User: The target is a lactoylglutathione lyase-like lyase, or possibly one domain of it, and the binder is a nanobody.

Target: MAIAFNHTIVAAADREESARFFTEIFGLPPAKEFGPFLAVEVSNGVSLDFATARNADFPPQHYAFLVSEDDFDAIYGRIRERGLQHWADPRGRHSGEINHNDGGRGVYFQDPGGHYLEILTRPYGSGGDAQA

Starting nanobody: DVQLVESGGGLVHPGGSLRLSCAASGRTSSIKLVGWFRQAPGKDREFVAAIYWRGGATYYADSVQGRFTISRDNDKNSVYLQMNSLKPEDTAVYYCAALASVLVGGRREHYVYWGRGTQVTVSS

Computed backbone of the complex, before any changes:
Amino acid sequence: MAIAFNHTIVAAADREESARFFTEIFGLPPAKEFGPFLAVEVSNGVSLDFATARNADFPPQHYAFLVSEDDFDAIYGRIRERGLQHWADPRGRHSGEINHNDGGRGVYFQDPGGHYLEILTRPYGSGGDAQA
Amino acid sequence: DVQLVESGGGLVHPGGSLRLSCAASGRTSSIKLVGWFRQAPGKDREFVAAIYWRGGATYYADSVQGRFTISRDNDKNSVYLQMNSLKPEDTAVYYCAALASVLVGGRREHYVYWGRGTQVTVSS
Repeated sequence: MAIAFNHTIVAAADREESARFFTEIFGLPPAKEFGPFLAVEVSNGVSLDFATARNADFPPQHYAFLVSEDDFDAIYGRIRERGLQHWADPRGRHSGEINHNDGGRGVYFQDPGGHYLEILTRPYGSGGDAQA
Repeated sequence: DVQLVESGGGLVHPGGSLRLSCAASGRTSSIKLVGWFRQAPGKDREFVAAIYWRGGATYYADSVQGRFTISRDNDKNSVYLQMNSLKPEDTAVYYCAALASVLVGGRREHYVYWGRGTQVTVSS
């Protein structure tokens, strides 16, 4: 038996702004419009379907993406080039920094809809404990 | 490559009903969403309804909410649009469309396939 994540709807205040932000930051092709959705496919075939929410008070979600070291460099480079606020930790204590958890790299930032986006180069817990 | 063939269009009086069918063939495992769009004479093509191919969640344009129902039969690779309480304003060519995942130059990307359309006319 195999269970694979296939797609999710990403709420947005303005689906065009959010989808464009995502594709430009991640270096992906422009979103495809299909009815209420602007659809973006990530490398493993999962679709992010950006939709303008009827109510702008949608709760922020956390979306994390496992990326290669090279893709981290490219994405983080675009984050810095645009002067985007970013953090090493989910509590926001280390602004302008990245982390090296699990012997890789990670960073947090926000999309225009207020969702928390994370990129990381190693799965959580894959590199052992960096602190005793 | 996905092929889509619509059927079920025709002439109906106001207040009547029609059921449109869309049969999908080819690489149907690549389909993520299927929907209906329509284009009236002199107007832009507009969204009518959509359904996720596997999960079955449905979405409707405001103008058809409560009157139209989209459904699927994955055993037959088919999607249906039940149109009730039809109005003259529903007169249009109805197109089936599918959002699919395709491989382009080694990268997965979305592509939209279109059917040829079926005419729906609501008139006295």

How does it sit?

Model: All structures and outcomes here come from computation, not measurement. Numbering runs sequentially along each chain, with no antibody scheme.

The binder's L33, F37, A97, L99 and V112 gather around the target's F34. From CDR2, Y52 and Y59 cover the target's F37, and Y52 hydrogen-bonds to D49. In CDR3, S101, R108 and H110 meet the strand carrying the target's E41. This design is the first baseline.

User: What happens with K to N at binder position 32 and A to N at 98?

Model: The binder's K32, in CDR1, rests against the target's S47, while A98 grazes the target's F34. Predicted affinity is lower. Neither asparagine keeps a lasting contact, the pose moves, and the binder's L33 and F37 leave the target's F34. That lost hydrophobic packing may be the cost.

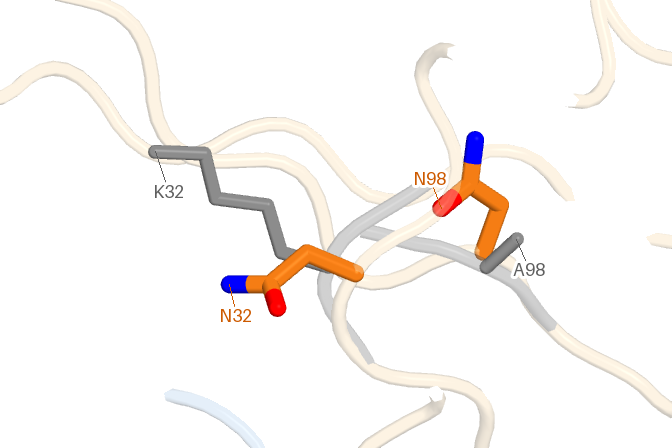
K to N at 32 and A to N at 98, with the old binder overlaid on the new pose and no target residue near enough to draw; close-ups show old side chains gray, new ones orange and target residues blue. Here and below, any dashes link polar atoms that lie close in one sampled model; some don't hold up in repeat predictions, and the text doesn't count them.

User: And Y to K at 111 with V to I at 112?

Model: Both lie in CDR3, where Y111 has no regular partner and V112 touches the target's F34. This variant is predicted to improve binding and becomes the baseline. K111 also stays free, I112 keeps the contact, and the binder's E109 and H110 gain backbone hydrogen bonds to the target's E41 and K32, respectively. The loop may sit more snugly, though neither mutation can be credited alone.

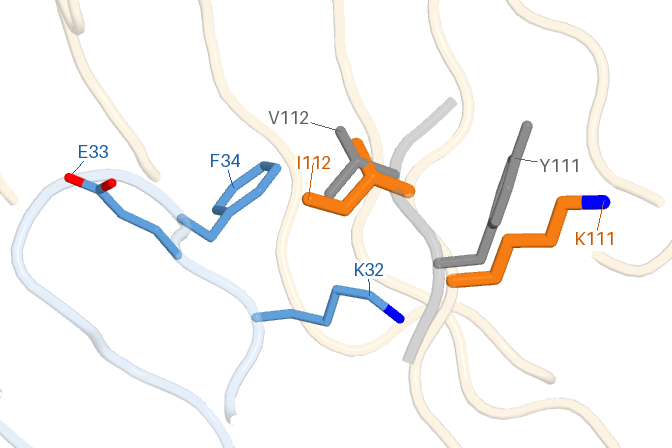
Y to K at 111 and V to I at 112, near the target's K32, E33 and F34.

User: How about G to H at 35 and R to G at 108?

Model: The binder's G35 brushes the target's F34, and R108 lies against the target's E41. Predicted affinity is much lower, and the model finds no reliable pose. Histidine may not fit where glycine sat, or the new glycine may loosen CDR3.

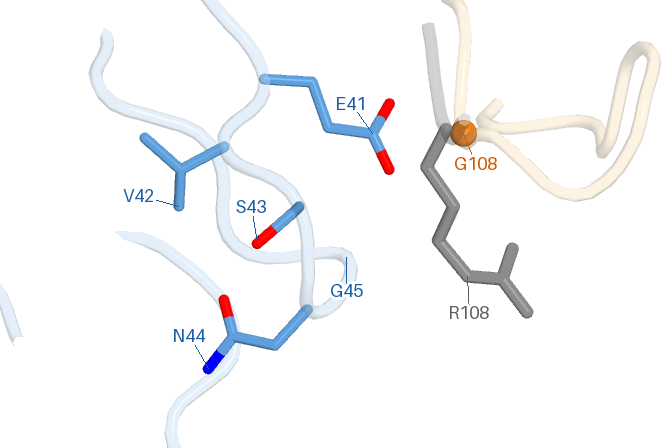
R to G at 108, beside the target's E41 through G45.

User: What about A to F at 97 and S to R at 101?

Model: A97 touches the target's F34, and S101 hydrogen-bonds to the target's E41. The pair is predicted to impair binding severely. With the placement uncertain, new contacts can't be read, but two large side chains plausibly crowd spaces suited to small ones.

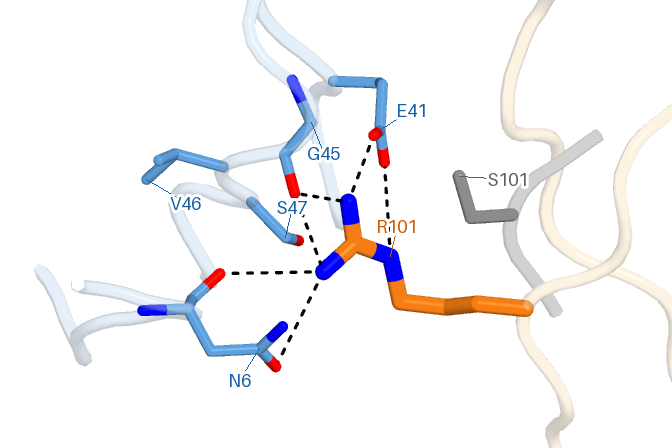
S to R at 101, with the target's N6, E41, G45 and S47.

User: Suppose G goes to T at 35 and A to E at 97?

Model: Both border the target's F34, the glycine only lightly. Predicted affinity is far lower, with no trustworthy complex. Burying a carboxylate beside a phenyl ring would be costly, and threonine may add crowding.

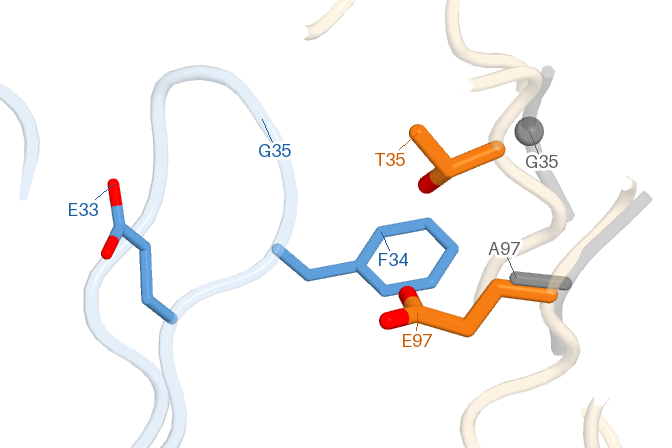
G to T at 35 and A to E at 97, overlaid on the earlier pose near the target's E33, F34 and G35.

User: What do Y to I at 59 and L to G at 99 do?

Model: Y59 lies across the target's P36 and F37, and L99 meets the target's F34. These mutations are predicted to impair binding greatly, leaving the pose unresolved. Both shrink side chains, probably removing cover from the target's exposed rings.

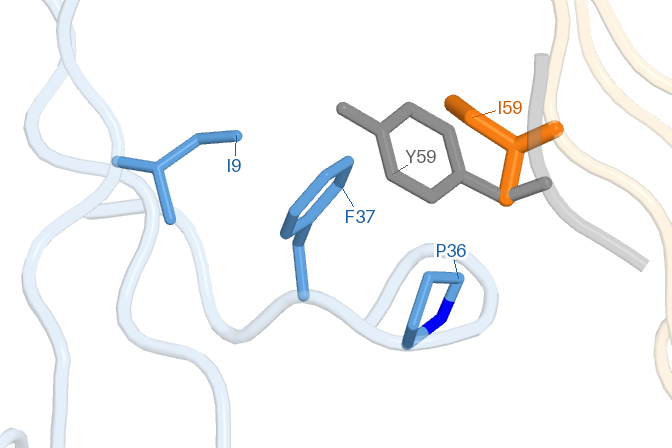
Y to I at 59, by the target's I9, P36 and F37.

User: And V to E at 34 with G to L at 35?

Model: These CDR1 neighbors only skim the target's F34. Predicted affinity is much lower, and no dependable pose emerges. Position 34 usually faces a nanobody's core, so a charge could disturb the fold, while leucine may be too big for 35.

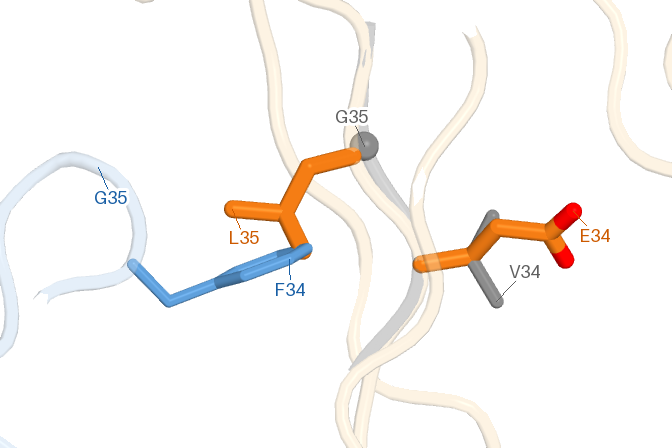
V to E at 34 and G to L at 35, overlaid on the earlier pose beside the target's F34 and G35.

User: How do L to K at 99 and E to R at 109 fare?

Model: L99 contacts the target's F34. E109 touches the target's P29 and makes a backbone hydrogen bond to E41. The variant is predicted to impair binding sharply, and it cannot be placed with confidence. Lysine may bring an unwelcome charge into the hydrophobic cluster, though the charge reversal at 109 could also matter.

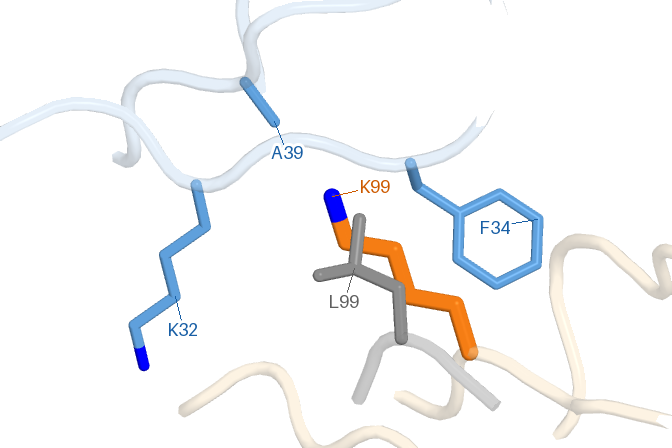
L to K at 99, near the target's K32, F34 and A39.

User: What about K to F at 32 and L to V at 33?

Model: In this baseline, the binder's K32 forms a salt bridge with the target's E41 and hydrogen-bonds to the backbone of N6 and G45. L33 spans the target's F34 and F37. Predicted affinity is far lower. F32 leans on the target's N6, H7 and S47 but cannot make those polar bonds, and the shorter V33 no longer reaches the target's F37. Both losses probably count.

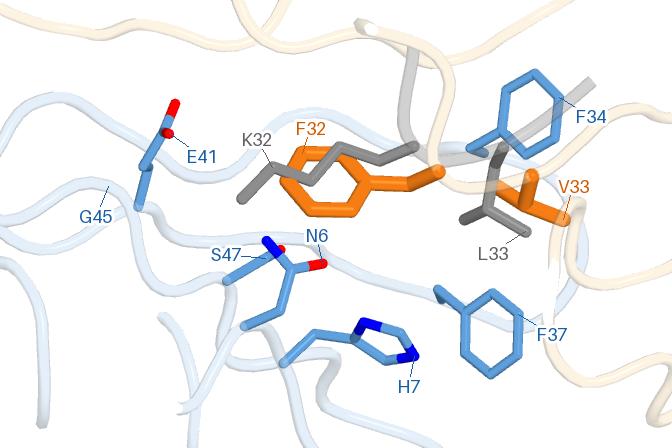
K to F at 32 and L to V at 33, among the target's N6, H7, F34, F37, E41 and S47.

User: And R to H at 108 with I to L at 112?

Model: R108 adjoins the target's E41, and I112 the target's F34. Together these are predicted to impair binding. Yet H108 extends to the target's S43, N44 and G45, and L112 retains its partner, so the contacts don't explain the drop.

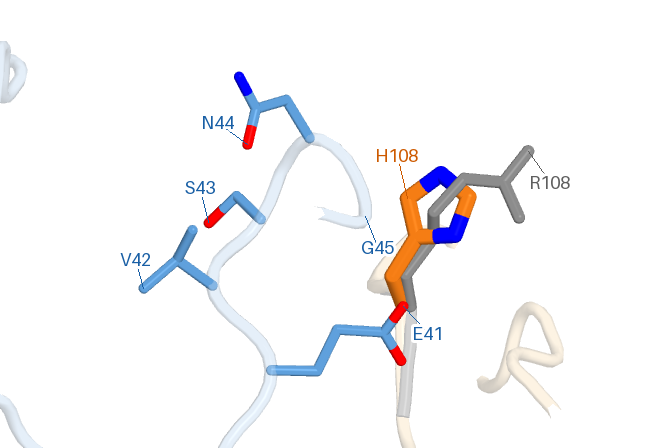
R to H at 108, alongside the target's E41 through G45.

User: What comes of L to M at 33 and Y to R at 52?

Model: L33 touches the target's F34 and F37. Y52 contacts the target's H7, I9 and F37 and hydrogen-bonds to D49. Predicted affinity is higher, making this the new baseline. M33 keeps both phenylalanines, R52 stays against H7 and forms a salt bridge with D49, and the binder's A50 now meets the target's F34. The charge pairing is a likely contributor, but flexible methionine may help too.

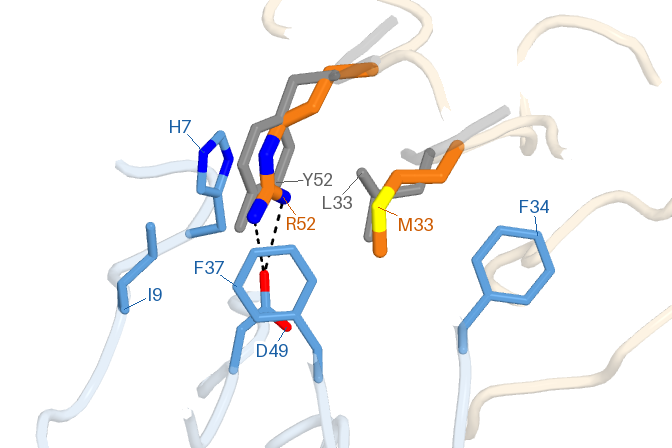
L to M at 33 and Y to R at 52, with the target's H7, I9, F34, F37 and D49.

User: How about A to N at 50 and R to K at 52?

Model: A50 sits against the target's F34, and R52 engages the target's H7 and D49. Predicted affinity comes out lower. K52 preserves the salt bridge but trades H7 for the target's F37, while N50 only brushes the target's F34, P36 and F37. Positive charge alone may not suffice, or asparagine may suit this nonpolar patch poorly.

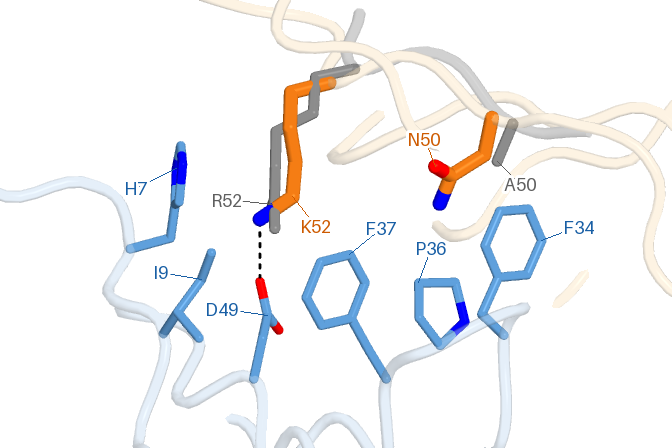
A to N at 50 and R to K at 52, near the target's H7, F34, P36, F37 and D49.

User: And R to N at 54 with H to L at 110?

Model: R54, in CDR2, has no persistent contact. H110 lies along the target's K32, A39, V40, E41 and S47, hydrogen-bonding to K32, A39 and S47. The variant is predicted to improve binding and takes over as the baseline. N54 remains free, L110 keeps all that packing except S47 without the hydrogen bonds, and R52 gains a hydrogen bond to the target's H7. Leucine may be cheaper to bury than histidine, though its effect isn't isolated.

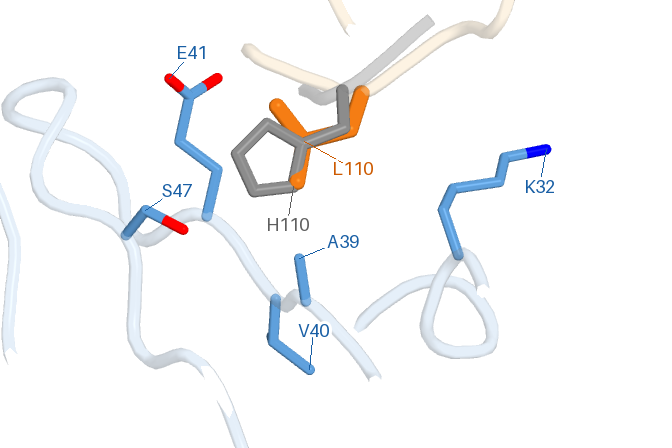
H to L at 110, against the target's K32, A39, V40, E41 and S47.

User: What about R to Y at 108 and K to E at 111?

Model: R108 touches the target's E41, and K111 has no stable partner. Predicted affinity is essentially unchanged, so the baseline stays. Y108 spreads to the target's S43, N44 and G45, and E111 forms a salt bridge with the target's K32, which L110 stops touching. Exposed contacts like these may add little.

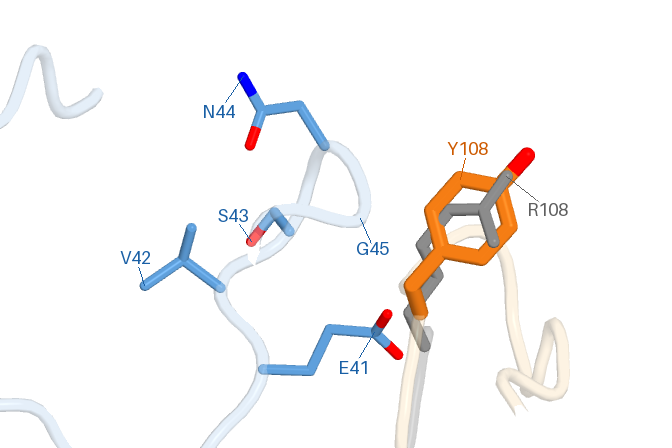
R to Y at 108, next to the target's E41 through G45.

User: Suppose L goes to F at 99 and I to W at 112?

Model: Both rest on the target's F34. The pair is predicted to impair binding heavily. F99 additionally reaches the target's K32 and A39, and W112 its K32 and E33, but A97, E109 and L110 each lose contact with a partner. The rings seem to displace their neighbors.

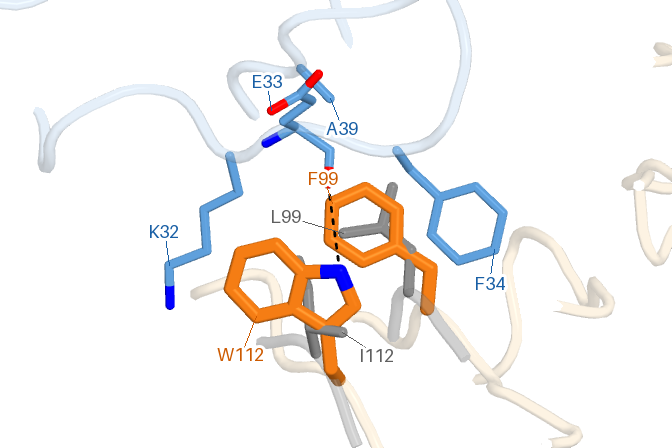
L to F at 99 and I to W at 112, around the target's K32, E33, F34 and A39.

User: And L to W at 99 with L to Y at 110?

Model: L99 meets the target's F34, and L110 its K32 and A39 through E41. Predicted affinity is much lower. W99 adds the target's A39 and Y110 hydrogen-bonds to the E41 backbone, but A50 leaves the target's F34 and E109 leaves P29. Excess bulk is a plausible cause.

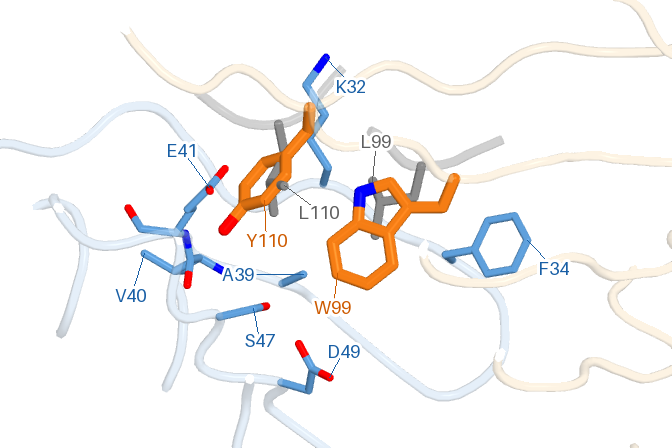
L to W at 99 and L to Y at 110, with the target's K32, F34, A39, V40 and E41.

User: What happens with R to S at 108 and L to P at 110?

Model: Both touch the target's E41, with L110 also covering its K32, A39 and V40. Predicted affinity holds about level, and the baseline is kept. S108 hydrogen-bonds to E41 and P110 retains everything but V40, while R52 loses its hydrogen bond to the target's H7. A compact nonpolar residue appears adequate at 110.

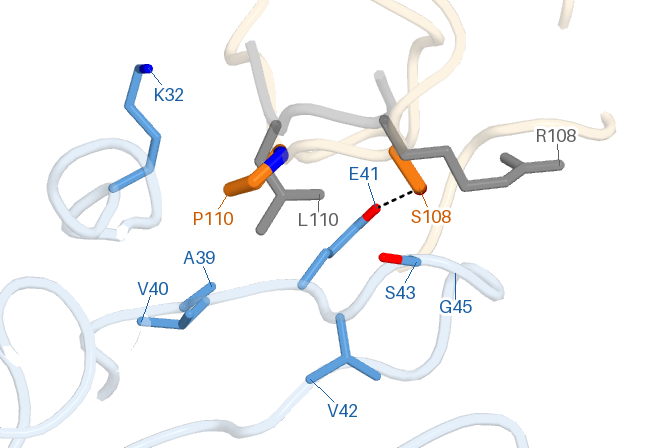
R to S at 108 and L to P at 110, near the target's K32, A39, V40, E41 and S43.

User: Which design is best overall, and what does this target want?

Model: The best carries M33, R52, N54, L110, K111 and I112. Its modelled interface is confident, and its predicted affinity is far higher than the start's.

Final nanobody: DVQLVESGGGLVHPGGSLRLSCAASGRTSSIKMVGWFRQAPGKDREFVAAIRWNGGATYYADSVQGRFTISRDNDKNSVYLQMNSLKPEDTAVYYCAALASVLVGGRRELKIYWGRGTQVTVSS

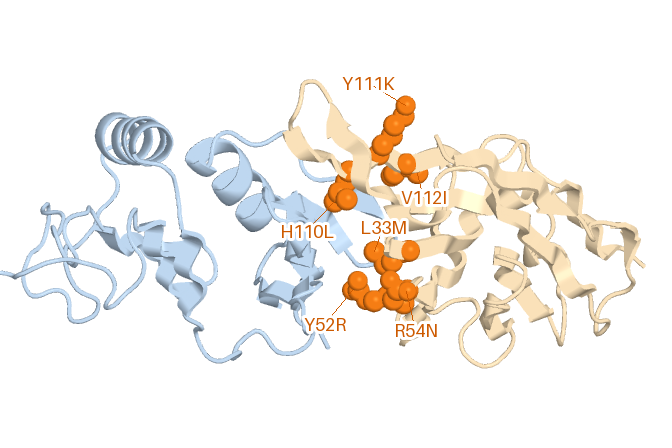
The whole final complex, with the target pale blue, the binder pale orange and side chains that differ from the start as orange spheres.

Mutations came in pairs, so single-position preferences are inferences. The predictions favor a close-fitting nonpolar cradle for the target's F34, built from the binder's M33, F37, A50, A97, L99 and I112. The binder's F47 and Y59 cover the adjoining stretch, from the target's G35 to F37.

Around that core, they favor arginine at 52 for the target's D49 and H7, lysine at 32 and serine at 101 for the target's E41, and a modest nonpolar side chain at 110. Positions 108 and 111 look more permissive.

They disfavor enlarging the binder's G35 or A97, placing charges in the cradle, stripping the side chain at 99, and crowding aromatic rings into 99, 110 and 112, even when those rings reach more of the target.